# Sequence changes in a minibinder against a YbaB/EbfC family protein

The target was a YbaB/EbfC family nucleoid-associated protein from Aestuariivivens sediminis. Its site comprised a methionine-rich helical stretch at the N-terminus, a helical segment near the C-terminus and the loop that follows. The binder was an 80-residue miniprotein that faced this site with helices 1 and 3.

Target sequence: MFGDMMSMMGKLKETQKKVEETKRCLDTISINALSDDGNIKITITANRIIKDIDINDSLLQDKVQLEKDLIFTLNKAIEQATKVNETELAAVAKEGLPNIPGLDMFK

Starting binder sequence: GPEFDFSDEESLRAFLRELIDHVMAFAAVVAENNGGKFSDEIKEILDRLEEIKDDDDEDPPEKGDRVGRLVEKLLKAIFA

This is the structural model for those sequences.
């Protein structure tokens, strides 16, 4: 029936708006990633924008170790931010699916 | 009565076009989370929906059934 399909279209429109709003809100979610020894802290948003890098002065005298620890910590930060991003957006997008009428309207 | 059992064909076709447009816009928004890429399965479903949107030869009740099944497949594929 048209009513079920209209309800489905309305739910899809609402869900799309919520996903778009959540994408913007992810800029306000910050994640801290630490190197194993805690000498590097990277602050990154859930949209993978790096806000801050804090390097302990002890690493400034060992360029090779600094570069290795920084690469590791950056990749860790990106992975953590990506997990938060995908979890939040998937959750918002899935909220509408179980209750979308019209998917069964032709049974 | 009997007029309630018969949809205006033009209005039904217009509604199905609009529904397909919204479904495709929704898929595009979700794909931006995945780097703007669709799987081959999702691409195939979207292509079929676009073909249906442009095909005015099919009876609207049958067209509506095909659209509904494709939308269900699409949403399952997106969130699988």
């Amino acid at each position: 029936m048209f009513g079920d399909m209209m309800s489905m279209m309305g739910k899809l429109k609402e869900t799309q708006k919520k996903v778009e709003e959540t994408k913007r809100c992810l800029d306000t979610i910050s994640i801290n990633a630490l190197s194993d020894d805690g000498n590097i802290k990277i602050t990154i948003t859930a949209n993978r924008i790096i806000k801050d890098i804090d390097i302990n002065d002890s690493l400034l005298q060992d360029k090779v170790q600094l570069e290795k620890d920084l690469i590791f910590t950056l990749n860790k930060a990106i992975e953590q931010a990506t997990k938060v991003n995908e979890t939040e957006l998937a959750a918002v997008a899935k909220e509408g699916l179980p209750n979308i009428p019209g998917l069964d309207m032709f049974k | 009565g009997p007029e309630f059992d018969f949809s205006d064909e033009e209005s039904l076709r217009a509604f199905l076009r609009e529904l397909i447009d919204h479904v495709m816009a929704f898929a595009a928004v979700v794909a931006e989370n995945n780097g703007g890429k669709f799987s081959d399965e999702i691409k195939e479903i979207l292509d079929r929906l676009e073909e249906i949107k442009d095909d005015d030869d099919e009876d609207p009740p049958e067209k509506g059934d095909r659209v509904g099944r494709l939308v269900e497949k699409l949403l399952k594929a997106i969130f699988a």

All structures, and the effect of every change, were inferred by computational prediction rather than measured. Each candidate was compared with its parent, the best design up to that point. Residues belong to the binder unless assigned to the target.

## Candidate 1

F15M, L16W and F26N altered helix 1, and G64W helix 3. Phe15 had touched target Phe2, Met5, Met6 and Met9, Leu16 target Met5, and Phe26 target Leu12, Thr15 and Gln16. Gly64 had grazed target Met5 and Phe106. The mutant was predicted to bind less avidly than the parent. No reliable pose emerged, possibly because two well-packed aromatic rings were gone.

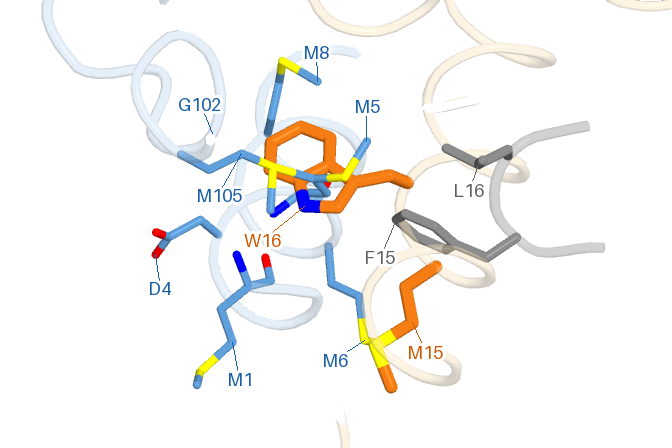
F15M and L16W laid onto the parent's pose near target Met5, Met6 and Met8, with old side chains gray, new ones orange and target residues blue. Each close-up shows one of several predicted models, with close polar atoms joined by dashes; the text follows the consensus of the predictions, so the two can differ.

## Candidate 2

F15Y was paired with F79L in helix 3, where Phe79 had rested on target Ala93, Lys94 and Leu97. Predicted binding was worse than the parent's. The binder's placement was uncertain, but a hydroxyl at position 15 may have suited the surrounding target methionines poorly.

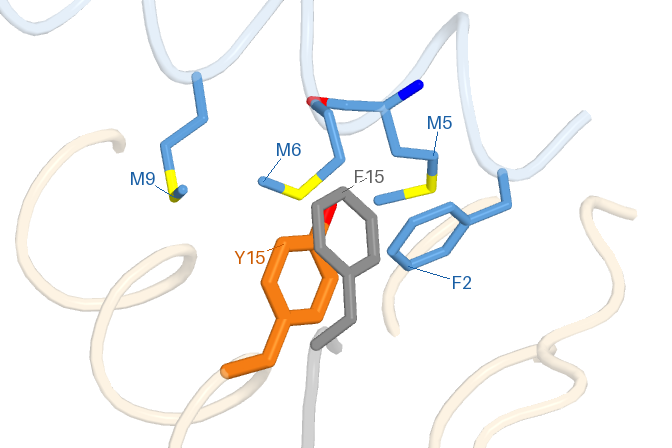
F15Y with target Phe2, Met5, Met6 and Met9.

## Candidate 3

This candidate combined L12F, H22A, A25L and G64A. Leu12 had contacted target Phe2, His22 had touched target Met9 and hydrogen-bonded to target Lys13, and Ala25 had skimmed target Gln16. The variant was modelled as a weaker binder than the parent. Without a dependable structure, the cause remained unclear.

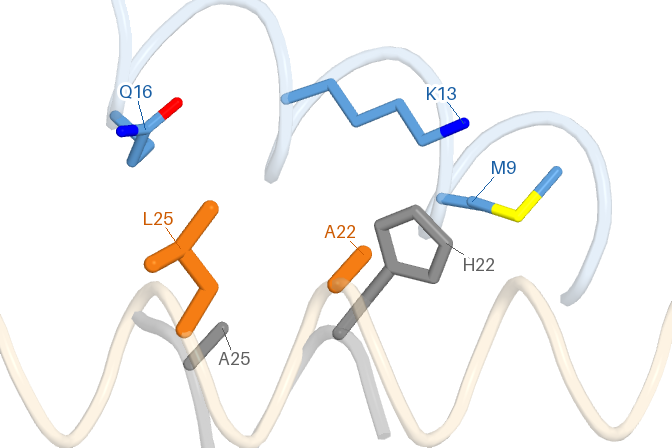
H22A and A25L beside target Met9, Lys13 and Gln16.

## Candidate 4

G64L and L75G both fell in helix 3, where Leu75 had lain against target Leu12, Leu97 and Leu103. Computed binding went down. The complex could not be modelled reliably, though glycine plausibly cost both hydrophobic contact and helix stability.

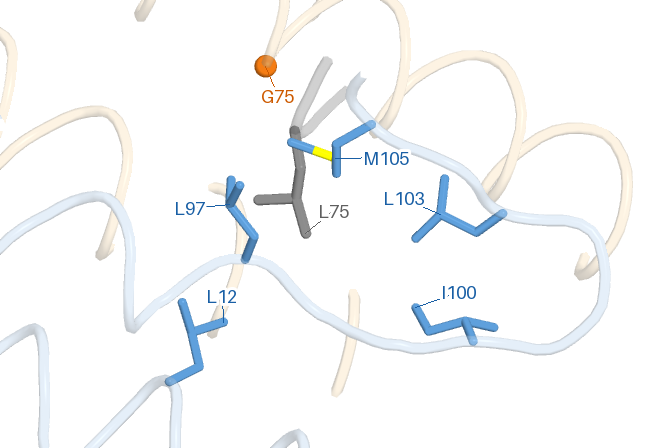
L75G with target Leu12, Leu97 and Leu103.

## Candidate 5

L16Q, L19Y, F26L and V29A ran along the contact face of helix 1. Leu19 had sat among target Met5, Met8 and Met9, and Val29 against target Gln16 and Val19. The mutant was expected to bind less avidly than the parent, which remained the starting design. Its contacts were unresolved, but polar groups at positions 16 and 19 may have been costly to bury against methionines.

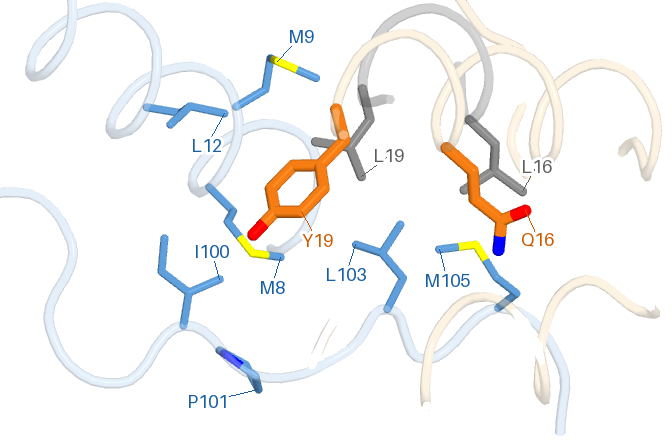
L19Y and L16Q near target Met8, Met9 and Leu12.

## Candidate 6

H22L removed the hydrogen bond to target Lys13, and F79A removed the ring lying on target Ala93, Lys94 and Leu97. Predicted binding was better than the parent's, and both changes were carried forward.

Leu22 lay against target Leu12, Lys13 and Gln16, while Ala79 only brushed target Leu97. Phe26 now reached target Ala93, and Val29 exchanged target Gln16 and Val19 for target Leu89. Leucine probably suited the aliphatic parts of its neighbours, and the smaller residue 79 may have let helix 1 approach the target's C-terminal segment.

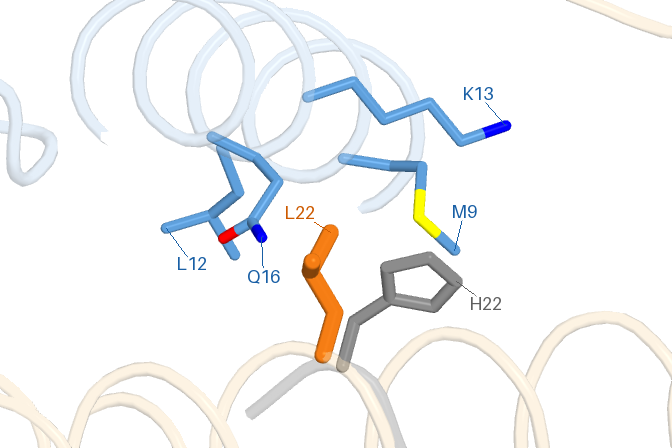
H22L near target Leu12, Lys13 and Gln16, with the earlier binder laid onto the candidate's pose.

## Candidate 7

L12I and N33A lay toward opposite ends of helix 1. Leu12 had touched target Phe2, while Asn33 had contacted target Glu86 and Ala90 and hydrogen-bonded to target Thr87. The variant was modelled as a far stronger binder and became the parent.

Ile12 kept the contact with target Phe2, and Ala33 settled against target Leu89 and Ala90. Phe15, Leu16 and Val23 picked up target Phe2, Met5 and Leu12, respectively. A small, helix-favoring alanine may have seated the whole helix more closely, although neither change was tested alone.

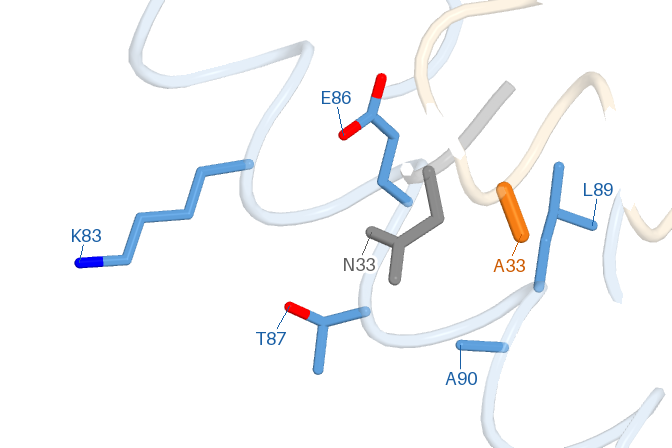
N33A with target Glu86, Thr87, Leu89 and Ala90.

## Candidate 8

L22Q and V23M were joined by L75V and A79V. Leu22 and Val23 had shared target Leu12, Leu75 had touched target Met8, Pro98 and Ile100, and Ala79 had grazed target Leu97. Computed binding fell sharply.

Gln22 and Met23 still met target Leu12, and Val79 engaged target Leu97, but Val75 contacted only target Leu103. Likely costs were the shorter reach at position 75 and a polar amide in largely nonpolar surroundings at position 22.

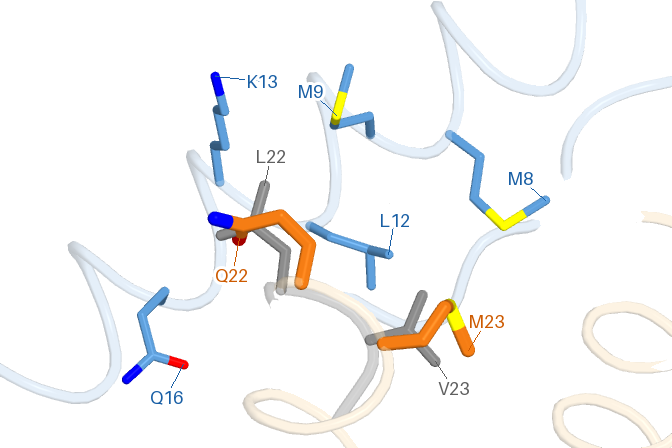
L22Q and V23M near target Met9, Leu12 and Lys13.

## Candidate 9

The changes were F26Y, V30L, E32A and I78V. Phe26 had spanned both target segments, from Leu12 and Thr15 to Ala93 and Gly96 through Pro98. Glu32 had formed a salt bridge with target Lys23, whereas Val30 and Ile78 had made only marginal contact. The mutant was predicted to bind far less avidly than the parent.

Tyr26 hydrogen-bonded to the backbone of target Ala93, Leu30 met target Ala90 and Lys94, and Ala32 touched target Glu86. Val78 stayed peripheral. The lost salt bridge, or extra bulk at position 30, may have outweighed the new contacts.

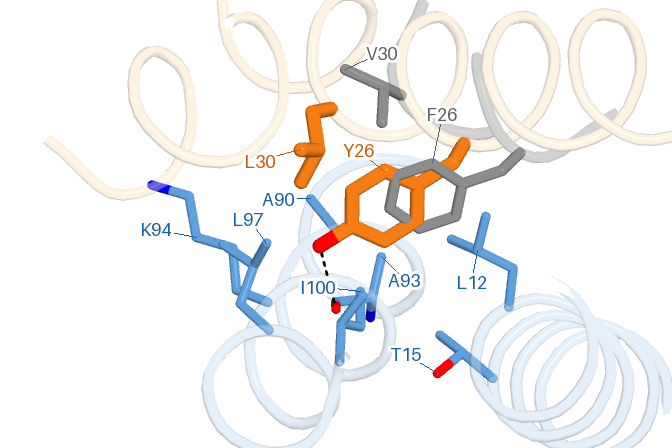
F26Y and V30L with target Leu12, Ala90, Ala93 and Lys94.

## Candidate 10

F26Y recurred, now with D65E, G68H and E72T in helix 3. Asp65 had lacked a steady partner, Gly68 had skimmed target Met5, and Glu72 had touched target Ile100. Predicted binding exceeded the parent's, and all four changes were kept.

Tyr26 again hydrogen-bonded to the backbone of target Ala93. His68 lay against target Met1, Met5 and Pro101 and hydrogen-bonded to target Asp4. Glu65 reached target Met1, while Thr72 made little contact. Histidine plausibly filled space that glycine had left empty, and the result suggested that tyrosine alone had not caused candidate 9's decline.

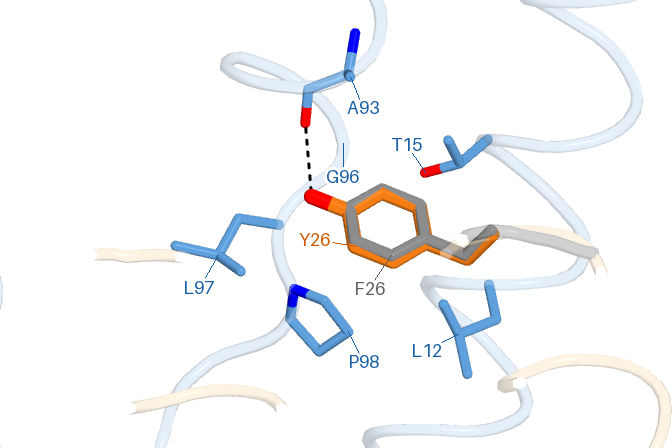
F26Y among target Leu12, Thr15, Ala93, Gly96 and Leu97.

## Candidate 11

F4M, in the N-terminal loop, accompanied L22M, E65D and V71F. Phe4 had touched target Met9, Leu22 target Leu12 and Lys13, Glu65 target Met1, and Val71 target Met8. The variant was modelled as a weaker binder than the parent.

Met4 shifted to target Met6, Met22 and Asp65 kept the same partners, and Phe71 added target Leu12. These contacts did not explain the loss.

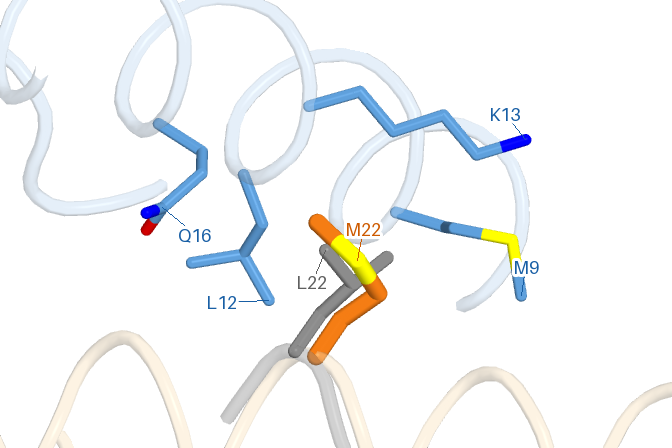
L22M beside target Leu12 and Lys13.

## Candidate 12

E3D changed a loop residue with no stable contact, and V29F enlarged one that had rested on target Val19. Computed binding went down. Phe29 retained target Val19 and added target Leu89, Val92 and Ala93. The ring may have crowded the two target segments, though the contacts themselves gave no clear reason.

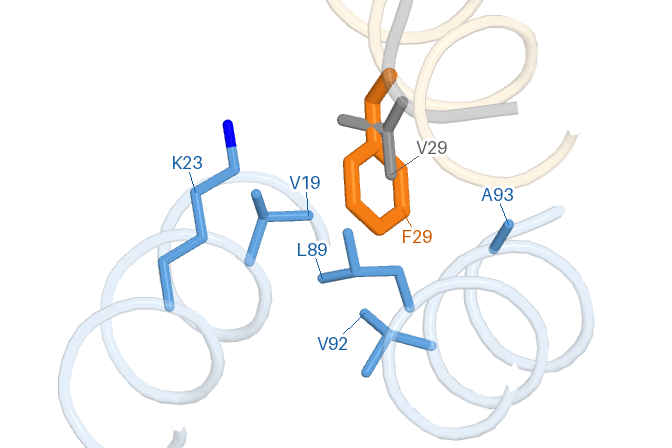
V29F with target Val19, Leu89, Val92 and Ala93.

## Candidate 13

E18F and L19A replaced neighbours that had both touched target Met9. Glu18 had also formed a salt bridge with target Lys13, and Leu19 had contacted target Met5. The mutant was expected to bind much less avidly than the parent.

Both new residues touched only target Met9, and Leu16 also lost target Met5. Removing a charge pair while thinning the packing against the methionines probably accounted for the drop.

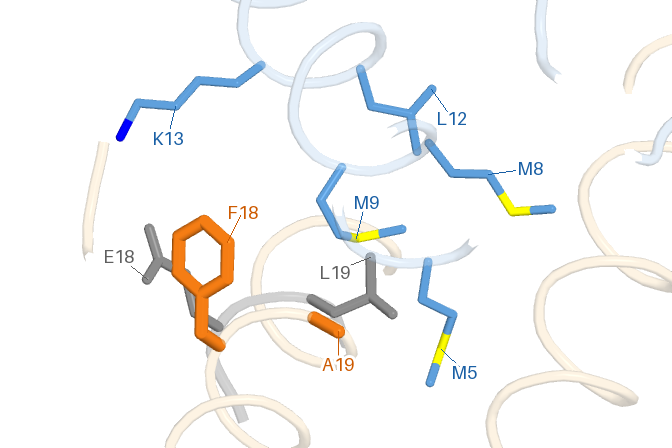
L19A and E18F near target Met5, Met9 and Lys13.

## Candidate 14

F6I altered a loop residue that had lain on target Phe2 and Met6, and I12L restored the original residue beside target Phe2. Predicted binding was about on par with that of the parent, which was retained.

Ile6 made no lasting contact, while Leu12 still met target Phe2. The Phe6 contacts therefore appeared dispensable, and N33A seemed the likelier source of candidate 7's gain.

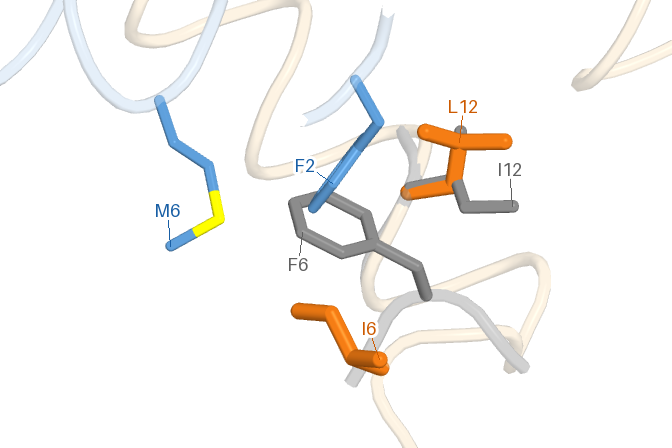
F6I and I12L with target Phe2 and Met6.

## Candidate 15

E3N was combined with T72I, L75F and K76R. Leu75 had contacted target Met8, Leu97, Pro98 and Ile100, and Lys76 target Ile100, while Glu3 and Thr72 had made little or no contact. The variant was modelled as a roughly equal binder and was not carried forward.

Phe75 traded target Ile100 for target Leu12, Ile72 reached target Pro101, and Arg76 only grazed target Ile100. Gains and losses in packing may have cancelled.

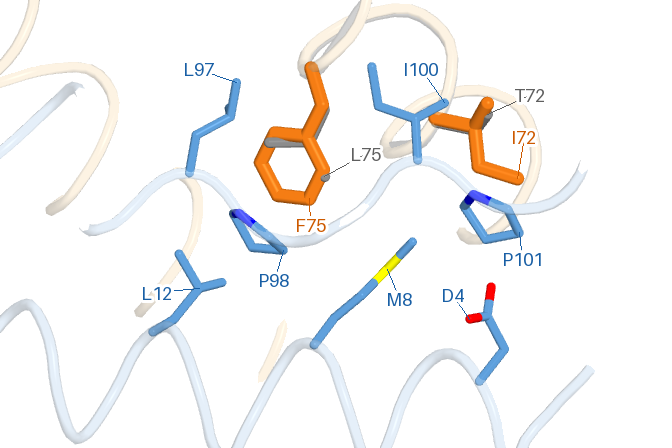
L75F and T72I near target Met8, Leu12, Leu97 and Pro101.

## Candidate 16

F4D and F6S replaced the loop rings that had covered target Phe2, Met6 and Met9. L19I altered a contact with target Met5 and Met9, and E32D shortened the partner of target Lys23. Computed binding dropped steeply.

Asp4 and Ser6 made no steady contact, Ile19 kept both methionines, and Asp32 formed no salt bridge. Aspartate was probably too short to reach the lysine, and the loss of nonpolar loop contacts may have added to the cost.

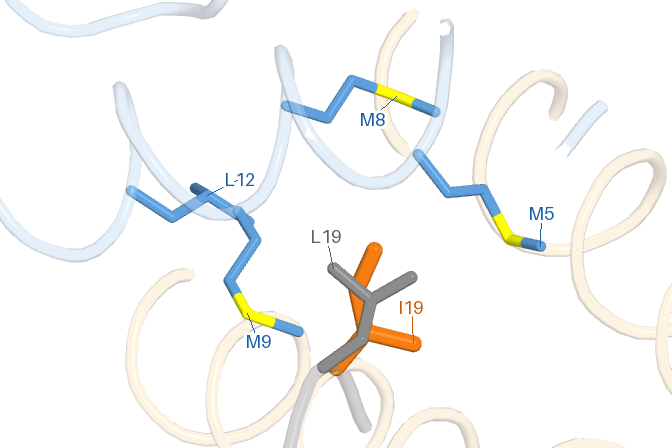
L19I with target Met5, Met8, Met9 and Leu12.

## Final design and target preferences

Candidate 10 was the best design and was predicted to bind far better than the start, with a confidently modelled interface. It carried L12I, H22L, F26Y, N33A, D65E, G68H, E72T and F79A.

Final binder sequence: GPEFDFSDEESIRAFLRELIDLVMAYAAVVAEANGGKFSDEIKEILDRLEEIKDDDDEDPPEKGERVHRLVTKLLKAIAA

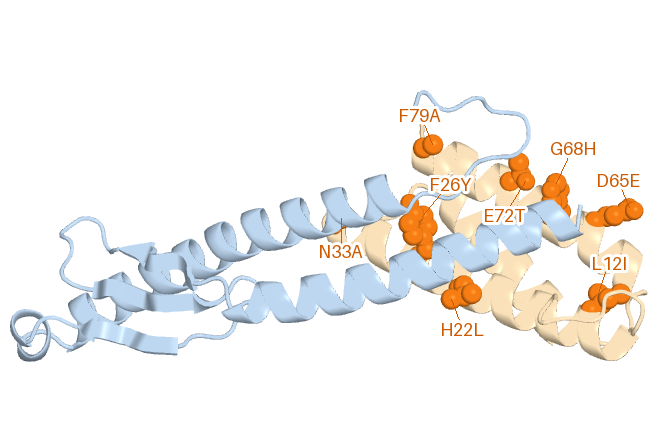
The final complex, with the target pale blue, the binder pale orange and side chains that differ from the start as orange spheres.

Because changes always came in groups, preferences at single positions remained inferences. The predictions favored a nonpolar face on helix 1, with Phe15, Leu16 and Leu19 against the target's methionines, leucine or isoleucine at position 12, and Leu22 beside target Leu12. They also favored an aromatic residue at position 26 spanning both target segments, valine at 29 and alanine at 33. Glu18 and Glu32 flanked this face and paired with target Lys13 and Lys23.

On helix 3, the favored pattern was histidine at position 68 near target Asp4, a large hydrophobic residue at 75 and a small one at 79. Overall, the predictions argued against adding polar groups at positions 15, 16, 19 or 22, shrinking residues 19 or 75, enlarging 29 or 30, or making both Phe4 and Phe6 polar. They also favored keeping both flanking glutamates, since every candidate that replaced either was predicted to bind far more weakly.